# Reading a minibinder's interface with ADP-ribose pyrophosphatase

The starting design is a 72-residue minibinder set against ADP-ribose pyrophosphatase from Gammaproteobacteria.

Target: MSTIKLQYGKEDYQLIGRESCFEGFFRMEKVTLKHRLFDGGWSREVSRELFIRGDATCVIPYDPMEDKVVLLEQFRPGAILEDQSPWLLELVAGMNDEGEHPENVARREAQEEARLELGELEKICEYLVSPGGTTEKVYLYCAKVSVQGVGGVFGLAEEDEDIKVHCLDFEAAYKLVENGTINNAAAIMGLQWLALNRERLREQWR

Starting design: MKEVLLYQRTSKKGASLRTWYIELPSGQKIYFLEYIDADGNVVFKETTDRAEYWAFFDEYVAGVRDRRRRYR

Co-folded model of the target and the binder:
Amino acid sequence: MSTIKLQYGKEDYQLIGRESCFEGFFRMEKVTLKHRLFDGGWSREVSRELFIRGDATCVIPYDPMEDKVVLLEQFRPGAILEDQSPWLLELVAGMNDEGEHPENVARREAQEEARLELGELEKICEYLVSPGGTTEKVYLYCAKVSVQGVGGVFGLAEEDEDIKVHCLDFEAAYKLVENGTINNAAAIMGLQWLALNRERLREQWR
Amino acid sequence: MKEVLLYQRTSKKGASLRTWYIELPSGQKIYFLEYIDADGNVVFKETTDRAEYWAFFDEYVAGVRDRRRRYR
């Protein structure tokens, strides 16, 4: 059984400089760096535009008794160029405050976005959203919930949030992944993880 | 009686909101909300009415949100 080992690591690049190109709610930087080449030597100094993002947390709320998931519908400007609707079906999600544990983010965002009380949490993974152009990392969780009384329209108006809460059978939600209606990475990964793990969770979270 | 944390956040300016409930042996929940503004003034609420809990929550949660969060 072979084990892959990466050829290079943190000692094999040099950060030469970082320059702010735009700073509003988000920050765009131009970073200048060089890195080792696989055929030997160093790259030229290169400049790259980098979208600086802090970490975020996403949680898929799952009711193991009813075999149902909770998904959120909201408008996303990042989807306006798609042929499909820019109102996406997504997980509960929010940006982490500095030093904040991702599990606390999951719980508070569930309250704010869906009025959900989360029970036990299980970490699915951490992933880099698009490392060619952004620093954003997402912590992804599954949480036990009860879907009794779930639904409605929520969000913080002072933050221009308008969120509709949906409660779906797991199989219905998974069909939306299969047919492309659900097209954001965290939701796809959360539902695929549930497809592999929900039988276990229905026993474990009983 | 077990306390179950529902919400905890502190703003950059130092205001904080913490909410939780306890569940009585009967199964009834008692909800608690503690808001402390940036100057240290404390508001405390307690209710067995879930709808009233959400009204309190909606009233104070803006005090701990920063405007920079609106884009996630």

The binder's first strand and its helix lie against the target helix bearing Q111 and E112. Its arginine-rich tail reaches toward target F25, F26 and a pocket around A56 and G94. All structures and changes in binding described here are computed, not measured.

## D58->N/A62->L

What comes of removing one charge and enlarging a nearby alanine?

Prediction: The calculation sees little difference, and the starting design remains the current lead. Binder N58 keeps a hydrogen bond to target R115 in place of the salt bridge. L62 newly reaches target L156 and E158, without net benefit.

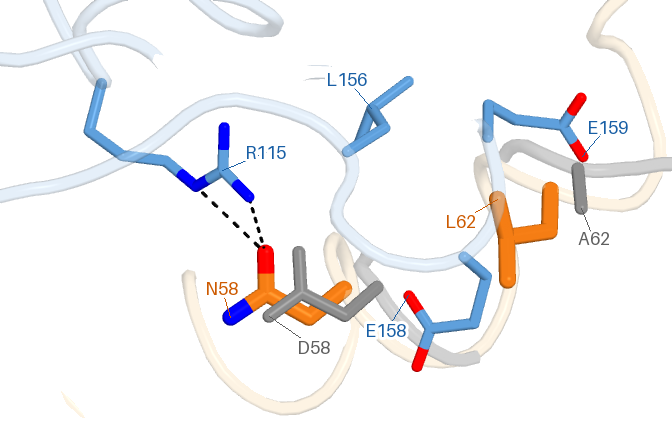
A62->L and D58->N near target R115, L156 and E158, with old side chains gray, new ones orange and target residues blue. Throughout, dashed lines are the polar contacts of just the one model drawn; some don't hold up in repeat predictions, and the text doesn't count them.

## F56->W/R72->W

How do two tryptophans fare?

Prediction: The pair is favored and becomes the current lead. Binder R72 met target A56 and G94 and formed a salt bridge with E136. W72 hydrogen-bonds to E136 and extends to C58, A93, M95 and V138. Position 56 makes no lasting contact either way, so filling this largely nonpolar pocket is the likelier cause, though neither edit is tested alone.

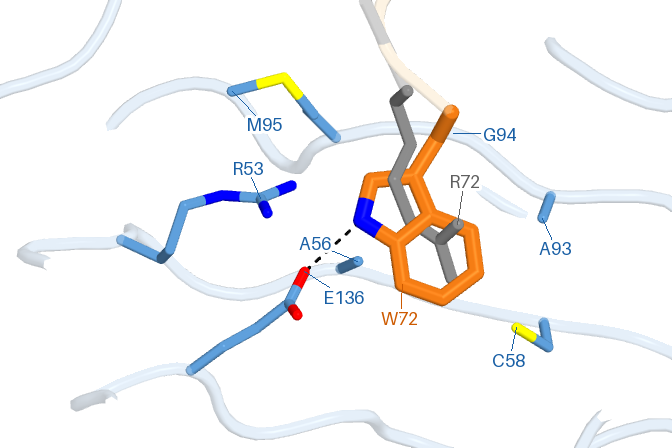
R72->W among target A56, C58, A93, G94, M95 and E136.

## W54->F/R70->D

What about a smaller ring and a reversed charge?

Prediction: This design is predicted to bind more tightly, and both edits are carried forward. Binder F54 rests on target Q111 and R115, as tryptophan did. Position 70 trades salt bridges with target E112 and E161 for contact with M95 and a hydrogen bond to its backbone, despite approaching the like-charged E109. Either edit could be responsible.

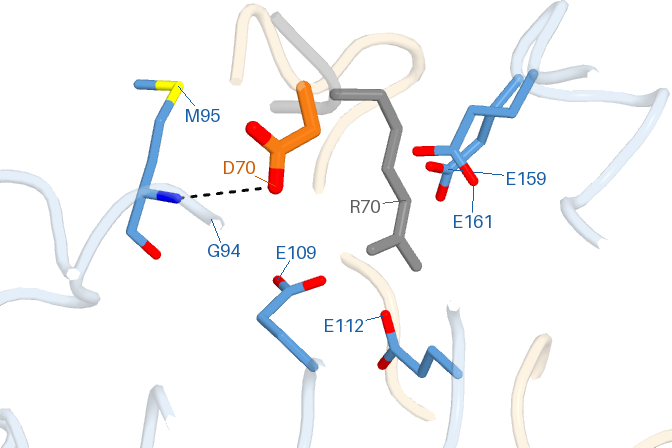
R70->D near target M95, E109, E112 and E161.

## F54->D

Can aspartate stand in for the ring beside target R115?

Prediction: The calculation disfavors it, so F54 stays. Binder D54 forms no stable target contact, losing both Q111 and R115. The position seems to need a broad surface to lay against these side chains more than an opposite charge.

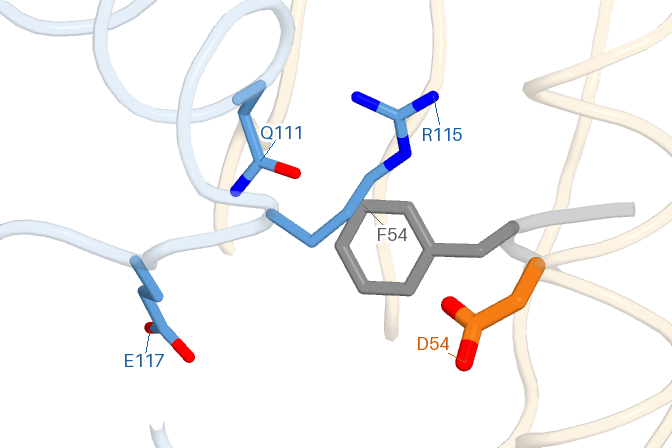
F54->D beside target Q111, R115 and E117.

## Y31->D/R69->Q

What happens with an acid in the sheet and an amide in the tail?

Prediction: Binding is predicted to be far weaker, and both edits are dropped. Binder Y31 lay against target E117 and hydrogen-bonded to it, whereas D31 has no partner and would be repelled there. R69 only grazed target F25, and Q69 loses even that. Losing the tyrosine is probably the greater cost.

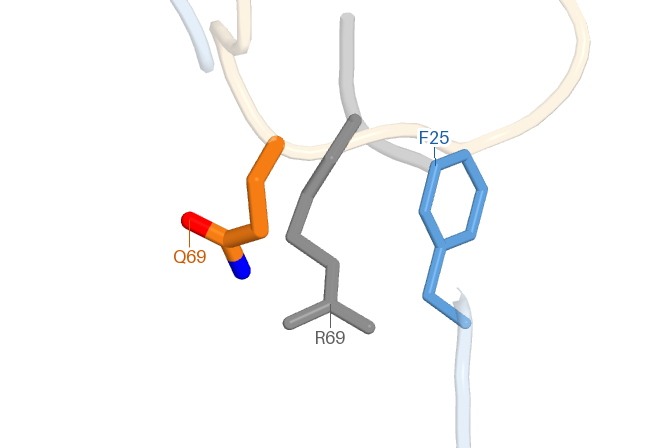
R69->Q near target F25.

## L6->G/F54->A

How does the design respond to trimming two hydrophobic side chains?

Prediction: It is strongly disfavored and set aside. Binder L6 covered target Q111 and E117, while glycine only brushes R107 and Q111. A54 gives up the ring's contacts with target Q111 and R115. Together the edits plausibly leave this patch poorly covered.

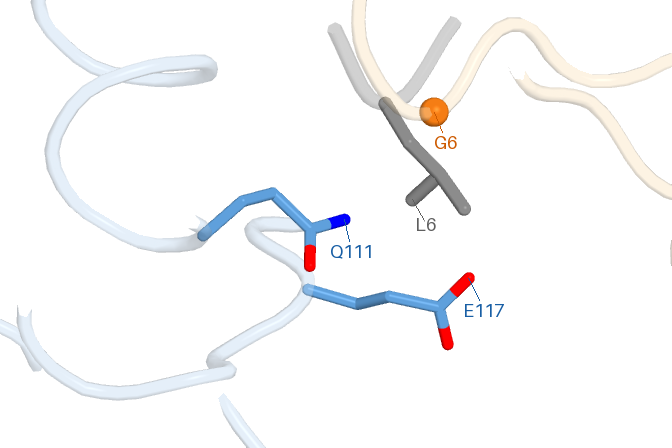
L6->G beside target Q111 and E117.

## Q8->I

What does a branched hydrophobic residue do on the first strand?

Prediction: Tighter binding is predicted, making this the current lead. Binder Q8 made a backbone hydrogen bond to target N104, and I8 nestles against that residue instead. Binder L5 gains contact and a backbone hydrogen bond with target R107. Isoleucine suits strands and may seat this one better.

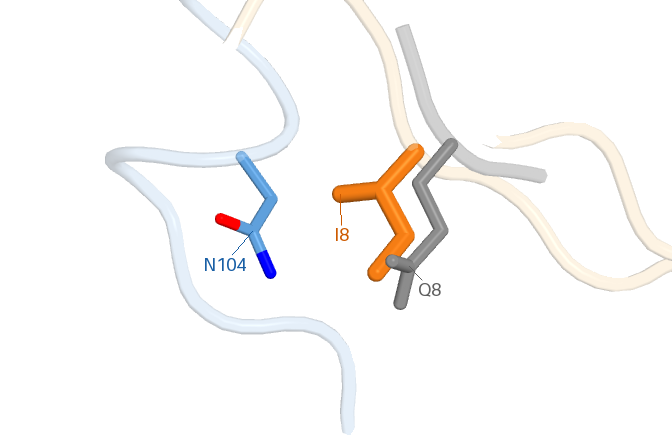
Q8->I next to target N104.

## T19->E/W72->I

What follows from an acid on the second strand and an aliphatic tail tip?

Prediction: The calculation heavily disfavors the pair, leaving the current lead unchanged. Binder E19 hydrogen-bonds to target Q111, which threonine only skimmed. I72 stays in the pocket but loses target C58, V138 and the hydrogen bond to E136. Incomplete filling may matter, although E19 could share the blame.

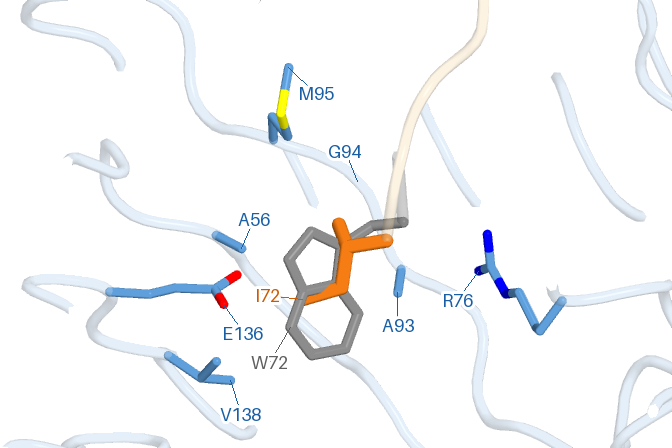
W72->I among target A56, R76, A93, G94, M95, E136 and V138.

## D70->N/Y71->V

Does the tail respond to a neutral amide and a smaller side chain?

Prediction: Computed binding is about level, and neither edit is kept. Binder N70 leaves target M95 and the repulsive E109, hydrogen-bonding to Q74 instead. V71 still meets target F25 and F26 and adds M95, but loses a backbone hydrogen bond to R76. Gains and losses may cancel.

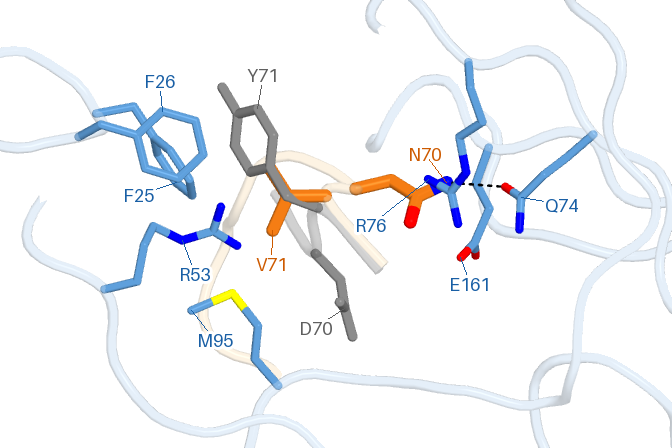
Y71->V and D70->N near target F25, F26, Q74, R76 and M95.

## I8->V

Does one methylene group matter?

Prediction: Valine is predicted to bind more weakly, so isoleucine stays. Binder V8 makes the backbone hydrogen bond to target N104 that glutamine made, but loses the snug fit against it, and binder L5 lets go of target R107. Since valine also suits strands, isoleucine's reach seems to be what counts.

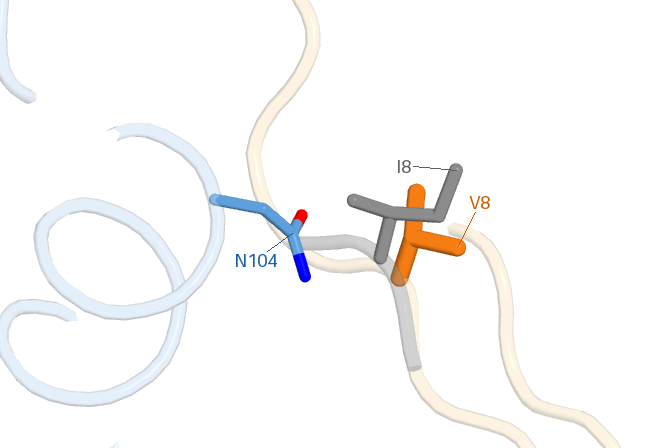
I8->V next to target N104.

## D58->G/R68->Q

What about glycine in the helix and glutamine in the tail?

Prediction: This design is sharply disfavored and is not kept. Binder G58 loses the salt bridge to target R115, while Q68 still leans on target F25 as arginine did. N58 was tolerated alongside L62, so charge alone is an unlikely explanation. Glycine may both remove a polar partner and loosen the helix.

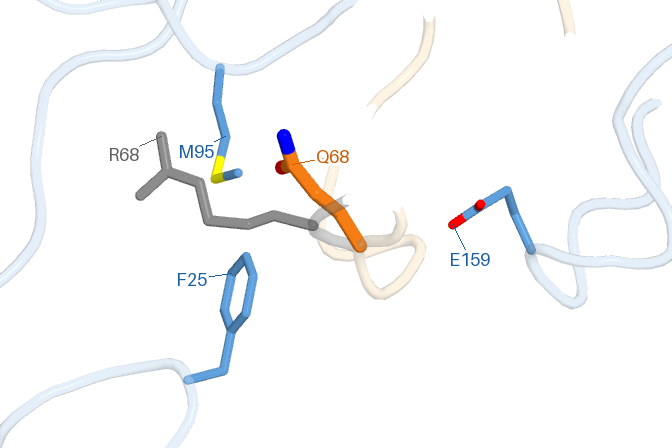
R68->Q near target F25, M95 and E159.

## T19->K

What does a lysine within reach of target E117 do?

Prediction: Much weaker binding is predicted, and T19 stays. Binder K19 gains a salt bridge with target E117 and a hydrogen bond to Q111. However, binder L5 loses target R107, and L6 trades close packing on Q111 for a backbone hydrogen bond. E19 also accompanied the loss of that packing, so long side chains here may crowd the first strand.

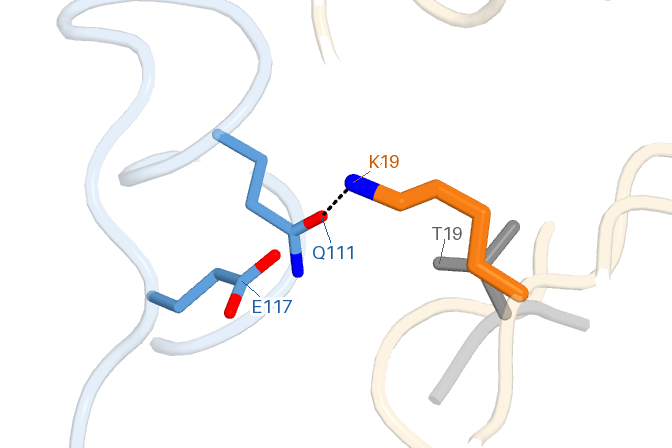
T19->K beside target Q111 and E117.

## R9->E/R68->E

How do two charge reversals play out?

Prediction: The calculation strongly disfavors them, and both are discarded. Binder R9 paired with target D97 despite lying near R108. E9 pairs with R108 but faces the acidic D97 and E100. Binder E68 leaves target F25 for the fringe of E158 and E159. Both edits put acid near acid, a likely cost.

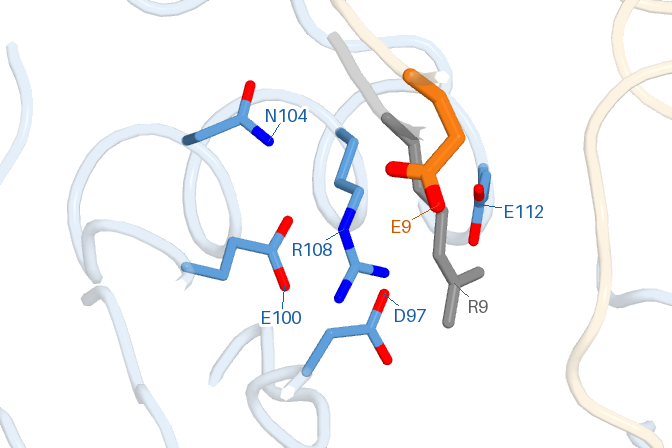
R9->E among target D97, E100, N104, R108 and E112.

## R68->K

Is lysine interchangeable with arginine here?

Prediction: Predicted binding hardly moves, and the current lead stands. Binder K68 leaves target F25 and only just reaches E158 and E159. The arginine's contact with F25 therefore appears dispensable, at least when the positive charge remains.

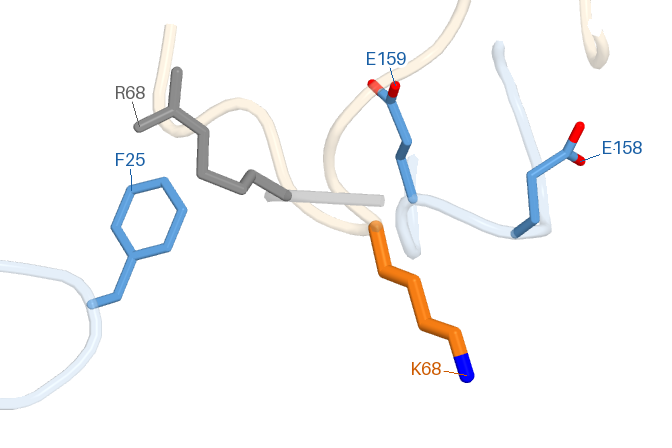
R68->K near target F25, E158 and E159.

## L6->N/Y7->F

What if one strand residue becomes polar and its neighbor loses a hydroxyl?

Prediction: The design is disfavored and goes no further. Binder N6 keeps target Q111 but loses E117. F7 still lies against target R108 and E112, without tyrosine's hydrogen bond to E112 or its contact with Q111. Either loss could contribute.

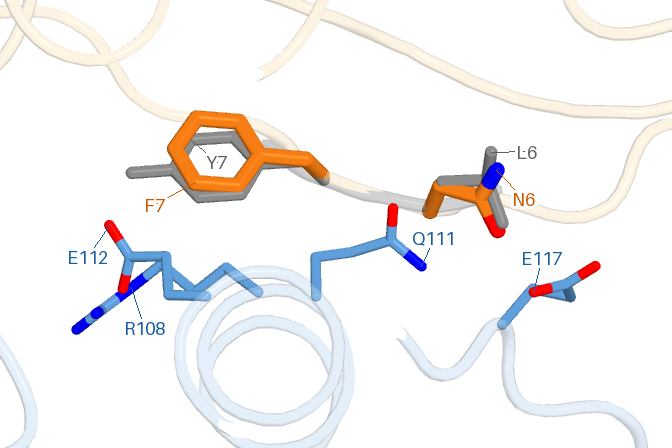
Y7->F and L6->N against target R108, Q111, E112 and E117.

## Y53->F

How much does a hydroxyl matter on the helix?

Prediction: Removing it is predicted to weaken binding greatly, so tyrosine stays. Binder Y53 hydrogen-bonds to target Q111, which F53 scarcely reaches, and binder L5 also loses its backbone bond to target R107. Surrounded by binder side chains, the Q111 amide probably needs this polar partner.

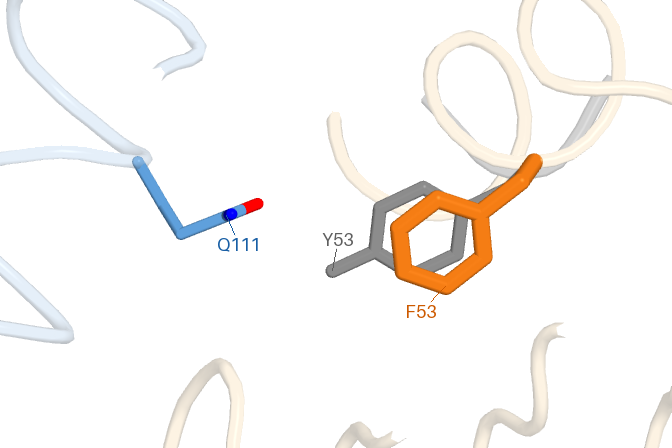
Y53->F beside target Q111.

## Y31->R/D70->R

What do two arginines do against acidic surfaces?

Prediction: They are heavily disfavored, and the current lead holds. Binder R31 replaces tyrosine's contacts with a salt bridge to target E117, while binder K29 loses its own. R70 pairs with target E113 but abandons G94 and M95. The new charge pairs apparently fail to repay the close fit they displace.

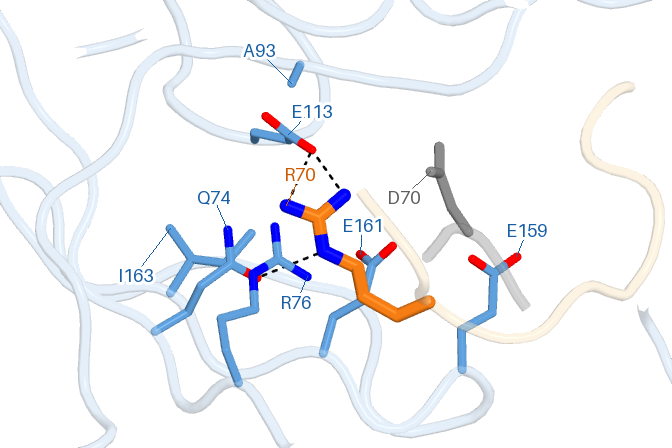
D70->R near target Q74, R76, E113, E159 and E161.

## The resulting design

The best design overall carries Q8->I/W54->F/F56->W/R70->D/R72->W. It is predicted to bind far more tightly than the start, with a confidently modelled interface.

Sequence: MKEVLLYIRTSKKGASLRTWYIELPSGQKIYFLEYIDADGNVVFKETTDRAEYFAWFDEYVAGVRDRRRDYW

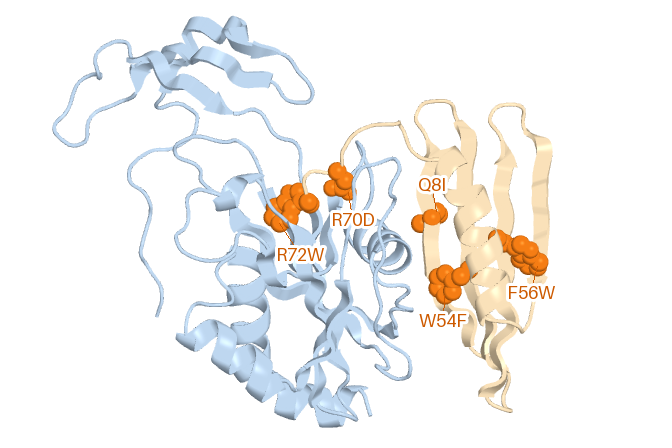
The whole final complex, with the target pale blue, the binder pale orange and side chains that differ from the start as orange spheres.

## What this target wants

The predictions favor close coverage of the target helix around Q111. On the binder, that means isoleucine at 8 against target N104, an aromatic ring at 54 and the Y53 hydroxyl for target Q111. Paired edits also support keeping binder L6, Y7 and Y31, a positive residue at 9 near target D97, and a polar partner at 58 for target R115.

In the binder's tail, they favor tryptophan at 72 filling the target pocket lined by A56, C58 and V138. Position 70 accepts aspartate or, alongside V71, asparagine, and 68 accepts arginine or lysine.

The calculations argue against shrinking the hydrophobic contacts, putting glycine at binder position 58, placing long charged side chains at 19, and adding acids beside the target's acidic patches. Even on this highly charged target, a new salt bridge is no reliable sign of tighter predicted binding.